# A minibinder at the helical face of GstB

A tyrosine is the landmark of this site on glutathione S-transferase GstB from Rhodobacterales. It projects from a helix, offering a binder both an aromatic surface and a hydrogen-bonding hydroxyl.

Target sequence: MKLYGRKTSINVQKVRWLLEELGMAHELQELGGAFGGLDTAEFAALNPNKLVPVLVDGDLVLWESNAILRYLARHHSKGAVEGRSAAEIAQADMWMEWFQSTAFAPLTAVFYQTVRLPRADRDPGTCAAAVQRLNSAYQLLDQQLEGRDFLVAERLTLGDIVVGSSLYRYFTMAFDRPALPALEAYYDRLQQRPAYVEGVMVSYESLRAKES

Starting minibinder, 70 residues: DSLDDALDEFRRQFRRAADDDSPFSEDSESARRFRKLFFKILEALFGGGPPRELLELFEEFRRAVRKRRR

Computed backbone of the complex, before any changes:
């Protein structure tokens, strides 16, 4: 099994966290960012969108991080993270869709305004708008986690993999957050998982803009 | 059709930015103008800005991406 990507990519981190939870060995083929290699004909043959992650499992070539997660959960987890019922699978899928459609864009914008852009290139108005959207989304998440250890089931599911992978950036970026006691407790529990530490808690300092 | 092209290109650039393959790493005036335009589009999308202004921003974005590829 081969995974194309890099450890600092949030979408690759989703897949790497799941692979670590499953105890699955894989070869990481480093591409993207400082590694380059995305704009070659060879990589376009694997993924016409020229994006990471890409999973190669025997003859199967699969792109889209959430599709890769569903594949791994169904065919390699033996139900451990997929869900034990159609209802649990659907609710995990609901959270995967919610993250992709609601939280991902403002998270990315805040990441740029606090990490990737030099201070001279930052836009306080854009940052404030993105922070407001992001905090509103994660206040909803906090409310949903009240009285729960996981988003969907009494155990880790793909809903947790997708949402939880965002929390290292959310809680470590330099912006003001509201009180989020259930979400903070949830994040503390995830940090106790060796797979989460290995897959998700990867420093993004190499992505930080150089000041001049 | 040209709107669809601009939207597709914005989605591609956003996906690259999110995967840390950002067109924003270059320290040049053209790159700074490109970044400002990209985030102006994001702010308009967050705030639900008027469709006409969004169309104009997307057309300007498409032109900026083409210039950077040259």
């Amino acid at each position: 099994m081969k995974l194309y990507g890099r450890k600092t990519s949030i979408n690759v981190q989703k897949v790497r966290w799941l692979l670590e939870e499953l105890g699955m060995a894989h070869e990481l083929q480093e591409l993207g960012g400082a590694f380059g290699g995305l704009d070659t004909a060879e990589f376009a043959a694997l993924n016409p969108n020229k994006l990471v992650p890409v999973l190669v499992d025997g003859d199967l070539v699969l792109w889209e991080s959430n599709a890769i997660l569903r594949y791994l959960a169904r065919h390699h987890s033996k139900g451990a993270v997929e869900g034990r019922s159609a209802a649990e699978i659907a609710q995990a899928d609901m959270w995967m869709e919610w993250f992709q459609s609601t939280a991902f864009a403002p998270l990315t914008a805040v990441f740029y305004q606090t990490v990737r852009l030099p201070r001279a290139d930052r836009d306080p108005g854009t940052c404030a708008a993105a922070v407001q959207r992001l905090n509103s989304a994660y206040q909803l998440l906090d409310q949903q986690l009240e009285g729960r250890d996981f988003l969907v089931a009494e155990r880790l599911t793909l809903g947790d993999i997708v949402v939880g992978s965002s929390l290292y950036r959310y809680f470590t970026m330099a912006f003001d957050r509201p009180a989020l006691p259930a979400l903070e407790a949830y994040y503390d529990r995830l940090q106790q998982r060796p797979a989460y530490v290995e897959g998700v808690m990867v420093s993004y300092e190499s992505l930080r803009a150089k000041e001049s | 059709d040209s709107l669809d092209d601009a939207l597709d290109e914005f989605r591609r650039q956003f996906r690259r930015a999110a995967d840390d393959d950002s067109p924003f790493s270059e320290d040049s005036e053209s790159a700074r103008r490109f970044r400002k335009l990209f985030f102006k589009i994001l702010e308009a999308l967050f705030g639900g800005g008027p469709p006409r202004e969004l169309l104009e921003l997307f057309e300007e974005f498409r032109r900026a991406v083409r210039k950077r590829r040259r």

All structures and effects on binding described here came from computational prediction, and none from a laboratory experiment.

In the starting model, that tyrosine, Tyr112, touched the binder's Ala17, Phe24 and Phe39. Binder helix 1 lay against the target's Phe104 and Leu51, the following loop approached Arg6 and Arg169, and helix 2 reached across to Thr126 and Arg133. Each trial made one or more replacements in the best design so far and was compared with it.

## Helix 2 beside Tyr112 and Asp121

In trial 1, the calculations indicated that Phe39Tyr disfavored complex formation. Phe39, on helix 2, had nestled among the target's Ala109, Tyr112, Leu117 and Thr126, whereas the variant could not be placed reliably. Tyrosine adds only a hydroxyl, but burying one without a partner is costly, which may have mattered in this largely nonpolar patch. Phe39 stayed.

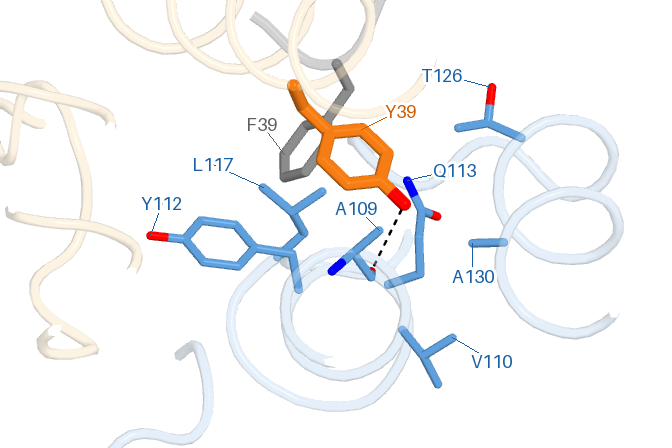
Phe39Tyr near Ala109, Tyr112, Leu117 and Thr126, with the old side chain in gray, the new one in orange and target residues in blue. Throughout, dashed lines are the polar contacts of just the one model drawn; a bond that most other predictions lack is treated as absent in the text.

In trial 2, Arg32Leu and Arg35Leu together made for a worse predicted binder. Both helix 2 arginines had met the target's Asp121, Arg32 by simple contact and Arg35 through a salt bridge. Leucine cannot pair with a carboxylate, a plausible cause, but the variant's position was uncertain and neither replacement was tested alone. Both arginines were kept.

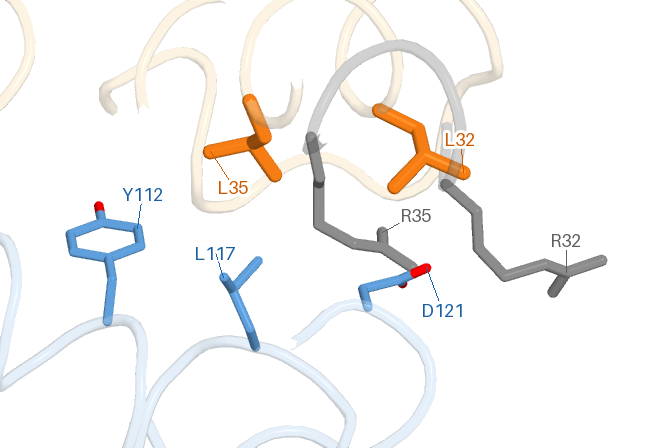
Arg32Leu and Arg35Leu with the target's Tyr112, Leu117 and Asp121.

Following Phe14Val and Phe39Tyr in trial 3, the modelled complex showed impaired binding and no dependable arrangement. Phe14, on helix 1, had covered the target's Phe104, Ala105 and Thr108, a surface that the shorter valine might struggle to reach. Since Phe39Tyr had already been unfavorable alone, this revealed little about valine. The starting design remained the best so far.

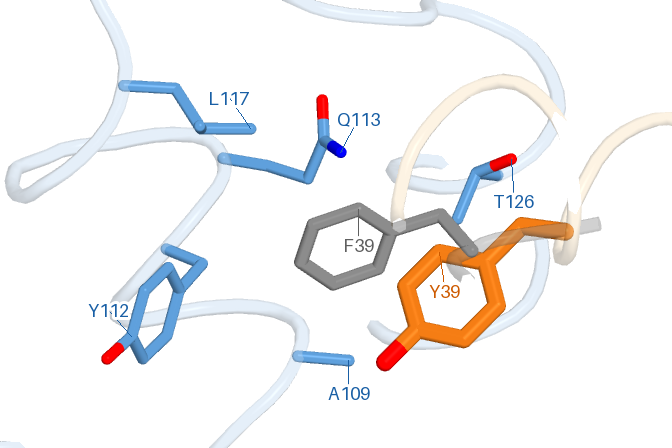
Phe39Tyr laid onto the earlier design's pose, beside the target's Ala109, Tyr112, Leu117 and Thr126.

## The end of helix 1 and the adjoining loop

When Asp19Asn was introduced in trial 4, binding was predicted to improve. At the end of helix 1, Asp19 had hydrogen-bonded to the target's Asn11 and, through its backbone, to Arg6. Asn19 kept the Arg6 bond and, instead of bonding to Asn11, settled against Leu51 and Val52 and hydrogen-bonded to the Val52 backbone. A neutral amide can donate a hydrogen bond and is easier to bury than a carboxylate, which probably suited this corner. The replacement was carried forward.

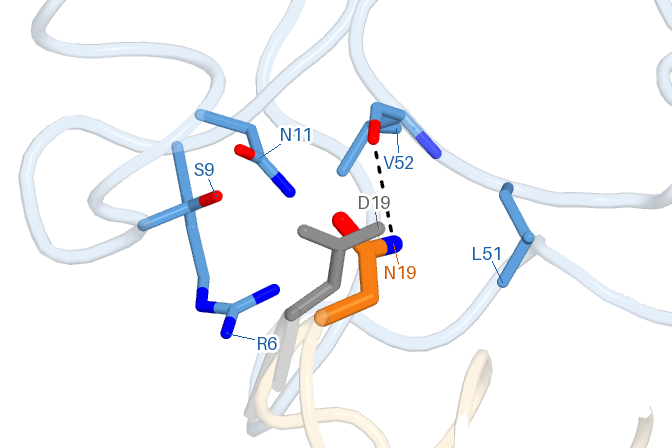
Asp19Asn among the target's Arg6, Asn11, Leu51 and Val52.

Introduced in trial 5, Asp20Glu was a roughly neutral change for predicted binding. In the best design so far, the loop residue Asp20 formed salt bridges with the target's Arg6, Arg116 and Arg169 and touched Leu207. Glu20 kept the bridges to Arg6 and Arg169, met Phe111 and made a backbone hydrogen bond to Arg116. This arginine-rich region apparently accepted either acid, and Asp20 was retained.

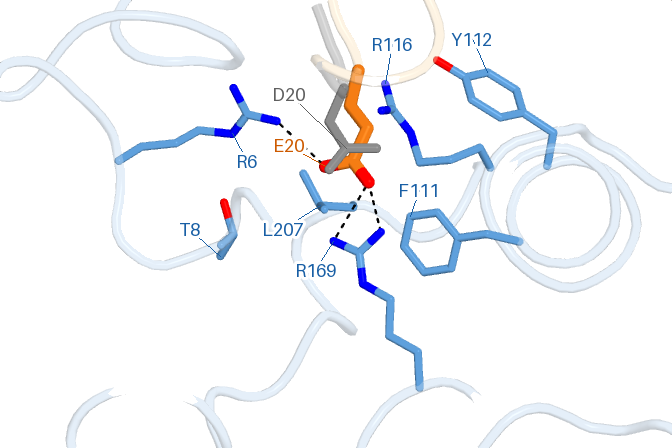
Asp20Glu with the target's Arg6, Phe111, Arg116, Arg169 and Leu207.

With Ala18Gly in trial 6, computed binding came out far weaker than for the best design so far. The methyl group of Ala18 had rested on the target's Phe104, and the glycine variant found no convincing position. Glycine removes that methyl and also tends to destabilize helices, so both the contact and the shape of helix 1 may have suffered. Ala18 stayed.

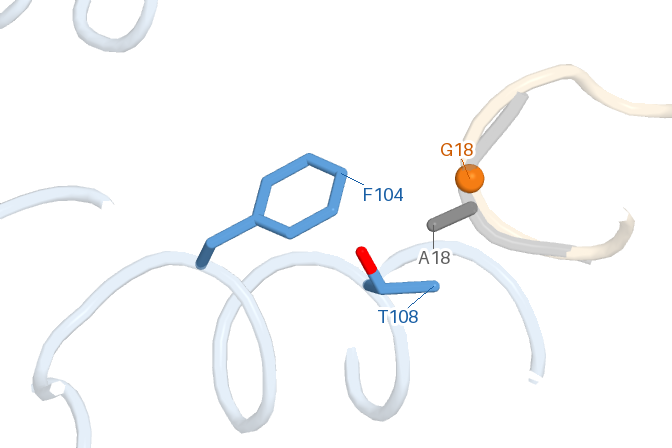
Ala18Gly beside the target's Phe104 and Thr108.

For trial 7, the calculations indicated that Asp20Asn with Leu42Asp disfavored the complex. The first removed the charge that paired with the target's arginines. The second put a charge on helix 2, where leucine had only grazed the target's Ala109. Either could have been costly, and with no trustworthy placement of the variant, their effects could not be separated. Neither was kept.

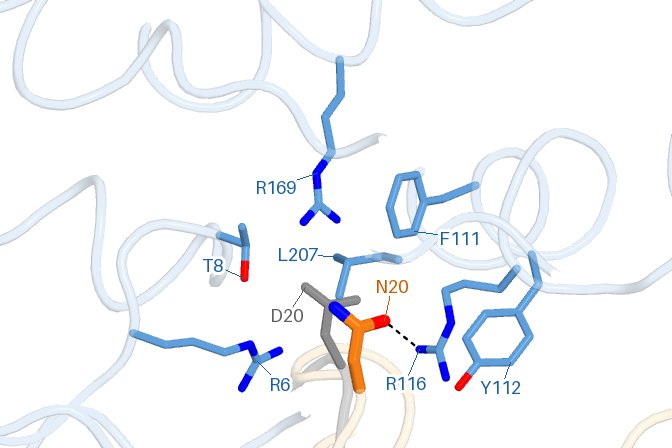
Asp20Asn near the target's Arg6, Arg116, Arg169 and Leu207.

## Helix 2 opposite Asp123

In trial 8, Glu43Arg made for a far better binder in the prediction. Glu43 had touched and hydrogen-bonded to the target's Thr126, but it sat close to Asp123, another negative charge. Arg43 formed a salt bridge with Asp123 and lay along Gly125 and Thr126. Turning repulsion into attraction was the likely source of the gain, which came even though the binder's Asp20 lost its bridge to Arg6. This variant, carrying Asn19 and Arg43, became the best design so far.

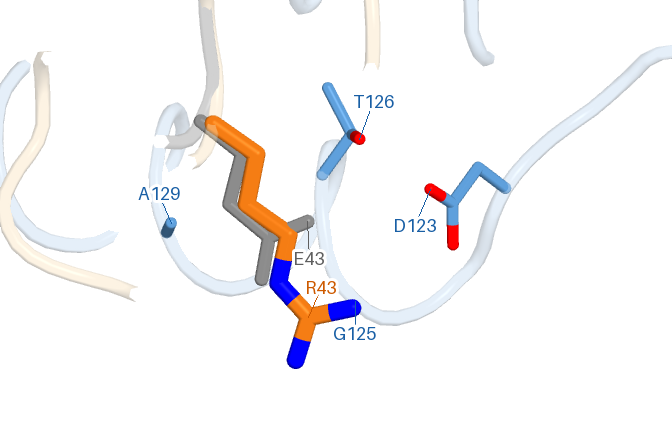
Glu43Arg with the target's Asp123, Gly125, Thr126 and Ala129.

## The binder's loop and the approach to Tyr112 and Phe104

Following Ala17Glu and Asp20Tyr in trial 9, the complex showed greatly impaired predicted binding. Ala17, on helix 1, had sat against the target's Tyr112 and bonded to it through the backbone, while Asp20 by now hydrogen-bonded to Tyr112 and paired with Arg116. The variant could not be positioned with confidence. Crowding near Tyr112 and loss of the salt bridge were both plausible causes, though neither was isolated, and the pair was dropped.

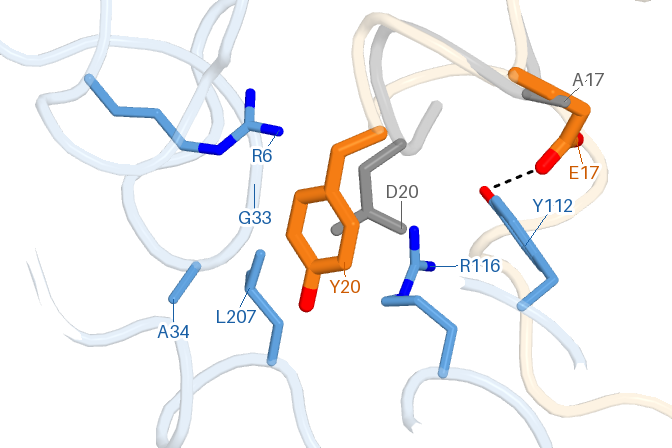
Ala17Glu and Asp20Tyr near the target's Arg6, Tyr112 and Arg116.

When Glu26Arg was introduced in trial 10, binding was expected to weaken. Neither residue at this loop position made a lasting contact with the target. Elsewhere, the binder's Arg43 lost its salt bridge to Asp123, but the contacts did not explain how the replacement led to that. Glu26 stayed.

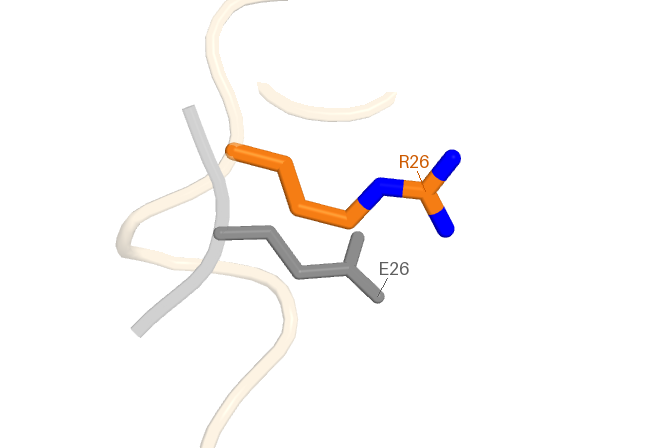
Glu26Arg, with no target residue close enough to be drawn.

Introduced in trial 11, this time into the design containing Arg43, Ala18Gly was a large setback for modelled binding. Where alanine had sat firmly against the target's Phe104, glycine only brushed Phe104 and Thr108. The agreement with trial 6 suggested that even a methyl group mattered here, for contact, helix stability or both. Alanine was again retained.

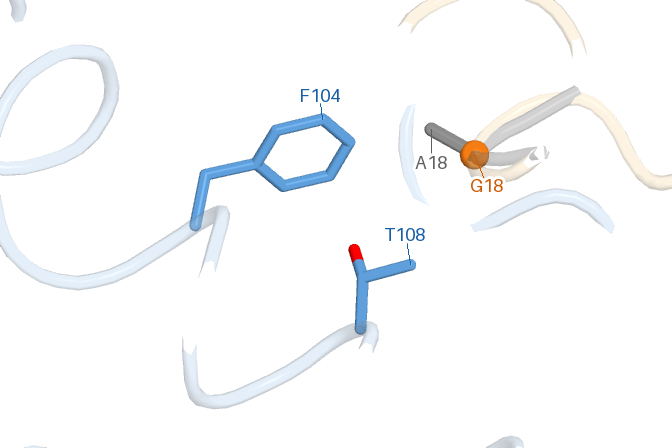
Ala18Gly facing the target's Phe104 and Thr108.

With Asn19Tyr in trial 12, predicted binding came out much weaker. Tyr19 touched the target's Asn11, Leu51 and Phe104 but lacked the hydrogen bonds that Asn19 had made to Arg6 and the Val52 backbone. The binder's Ala18 gained contact with Thr108 and Asp20 with Leu38, while Phe14 left Phe104 and Asp20 lost its Tyr112 bond and close contact with Arg116. The bulky ring seemed to displace its neighbors, and Asn19 was kept.

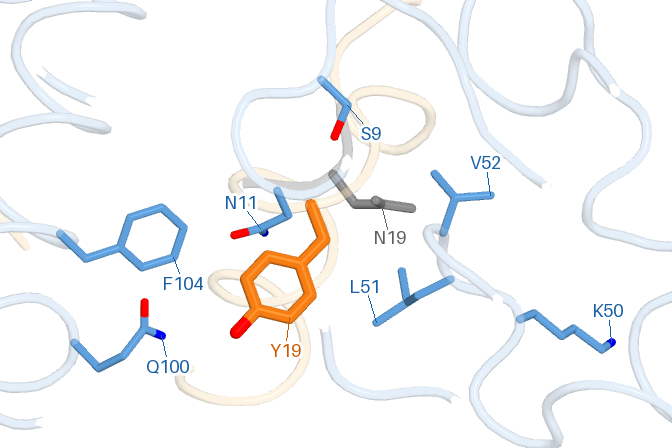
Asn19Tyr among the target's Asn11, Leu51, Val52 and Phe104.

## The surfaces around Phe104 and Ala129

In trial 13, the calculations indicated that Phe14Leu with Gly47Glu favored complex formation. Leu14 covered the same target residues as the phenylalanine had, Phe104, Ala105 and Thr108, so an aromatic ring appeared unnecessary. On helix 2, Gly47 had made no persistent contact, whereas Glu47 reached the target's Ala129. Glutamate also suits a helix better than glycine does. The gain could not be assigned to either replacement, and both were carried forward.

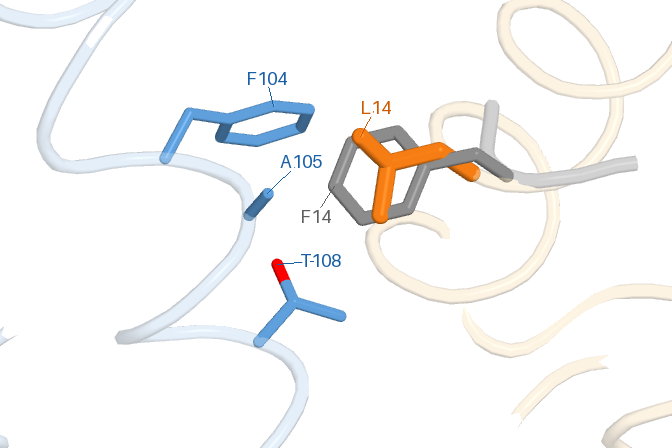
Phe14Leu against the target's Phe104, Ala105 and Thr108.

## From Tyr112 and Arg116 to Thr126

In trial 14, Ala17Val made for a much worse predicted binder. Val17 preserved both the contact and the backbone hydrogen bond with the target's Tyr112. However, the binder's Leu14 lost touch with Phe104, and Phe24 with Tyr112. The branched side chain probably needed more room than was available, nudging the surrounding interface apart. Ala17 stayed.

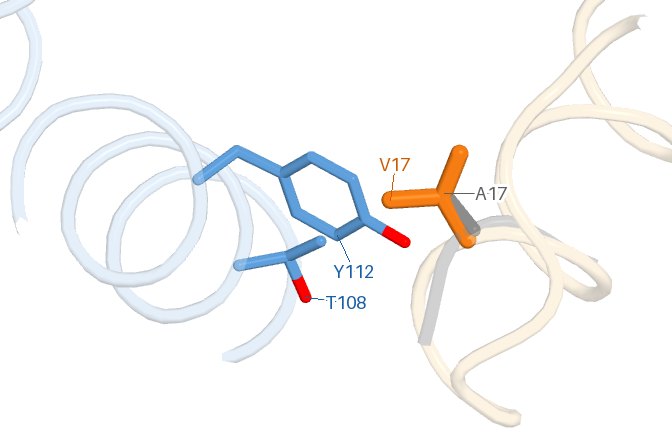
Ala17Val beside the target's Thr108 and Tyr112.

Following Arg16Asn and Arg43Lys in trial 15, computed binding was impaired. Arg16, on helix 1, had only skimmed the target's Asn49 and Leu51, and Asn16 still skimmed Leu51. Lys43 lay along Gly125 and Thr126 as arginine had, but made no salt bridge to Asp123. Arginine's longer reach and broader charged group may have been needed, although a contribution from position 16 could not be excluded. Both arginines were retained.

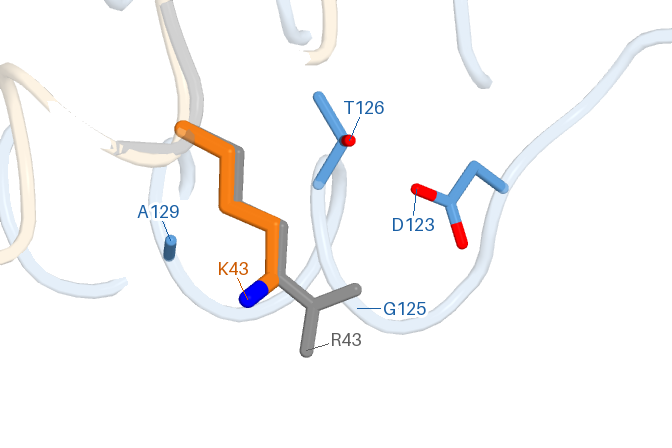
Arg43Lys with the target's Asp123, Gly125 and Thr126.

With Asp20Ser in trial 16, binding came out weaker in the model. Asp20 had leaned on the target's Arg116 and formed a salt bridge with it, whereas serine made only glancing contacts with Arg6, Gly33, Tyr112, Arg116 and Leu207. Together with the tolerance of glutamate, this suggested that the position benefited from a negative charge. Asp20 stayed.

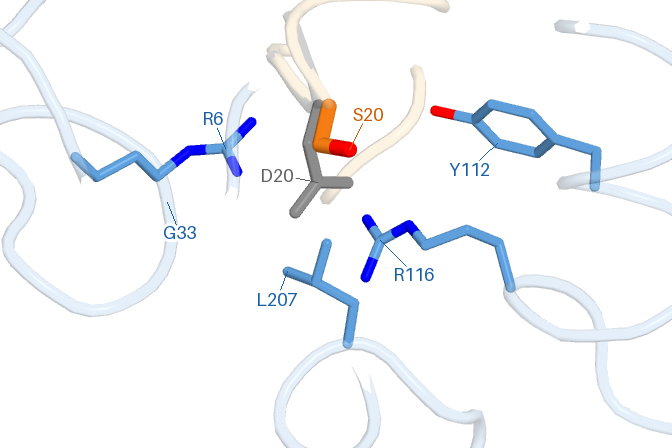
Asp20Ser near the target's Arg6, Gly33, Tyr112, Arg116 and Leu207.

When Phe39Lys was introduced in trial 17, binding was predicted to weaken sharply. The ring that had fitted among the target's Ala109, Tyr112, Leu117 and Thr126 gave way to a flexible, charged chain, and no reliable complex emerged. As with tyrosine, the likely difficulty was a polar group in a patch better suited to hydrocarbon. Phe39 was kept.

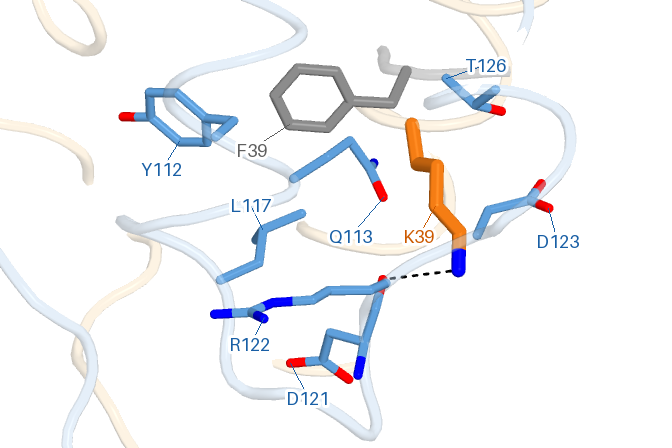
Phe39Lys with the target's Tyr112, Leu117, Asp121, Asp123 and Thr126.

## What the target wants from a binder

The best design overall came from trial 13 and carried Phe14Leu, Asp19Asn, Glu43Arg and Gly47Glu. It was predicted to bind far better than the starting design, with a confidently modelled interface.

Final sequence: DSLDDALDEFRRQLRRAANDDSPFSEDSESARRFRKLFFKILRALFEGGPPRELLELFEEFRRAVRKRRR

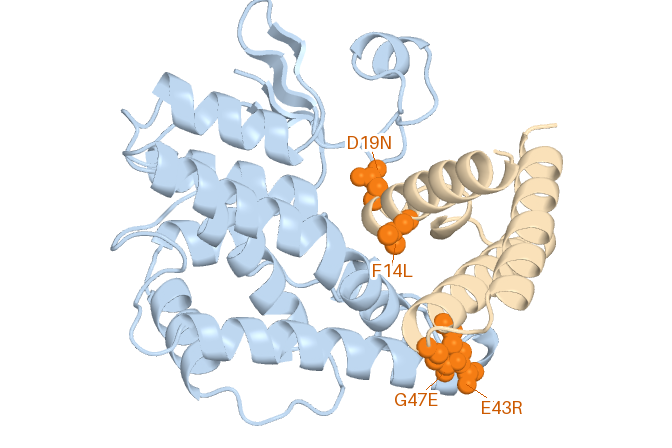
The whole final complex, with the target in pale blue, the binder in pale orange and side chains that differ from the start as orange spheres.

The predictions favored a close-fitting nonpolar core. In the binder, this meant Phe39 in the patch beside Tyr112 and Leu117, leucine or phenylalanine at 14 over Phe104, and alanines at 17 and 18 against Tyr112 and Phe104. The binder's Phe24 on Tyr112, Phe46 between Ala105 and Arg133, and Arg15 paired with Glu64 also contributed contacts, but were never varied.

Around that core, the predictions favored matched polar groups on the binder: a compact, neutral asparagine at 19 near Leu51, an acid at 20 facing the target's arginines, and above all arginine at 43 opposite Asp123. Arginines at 32 and 35 near Asp121, and Glu47 beside Ala129, were supported only by paired replacements.

The predictions argued against polar or charged side chains at binder position 39, a residue larger than alanine at 17, glycine at 18, a bulky ring at 19, loss of the charge at 20, arginine at 26, and an acid at 43 facing the target's Asp123.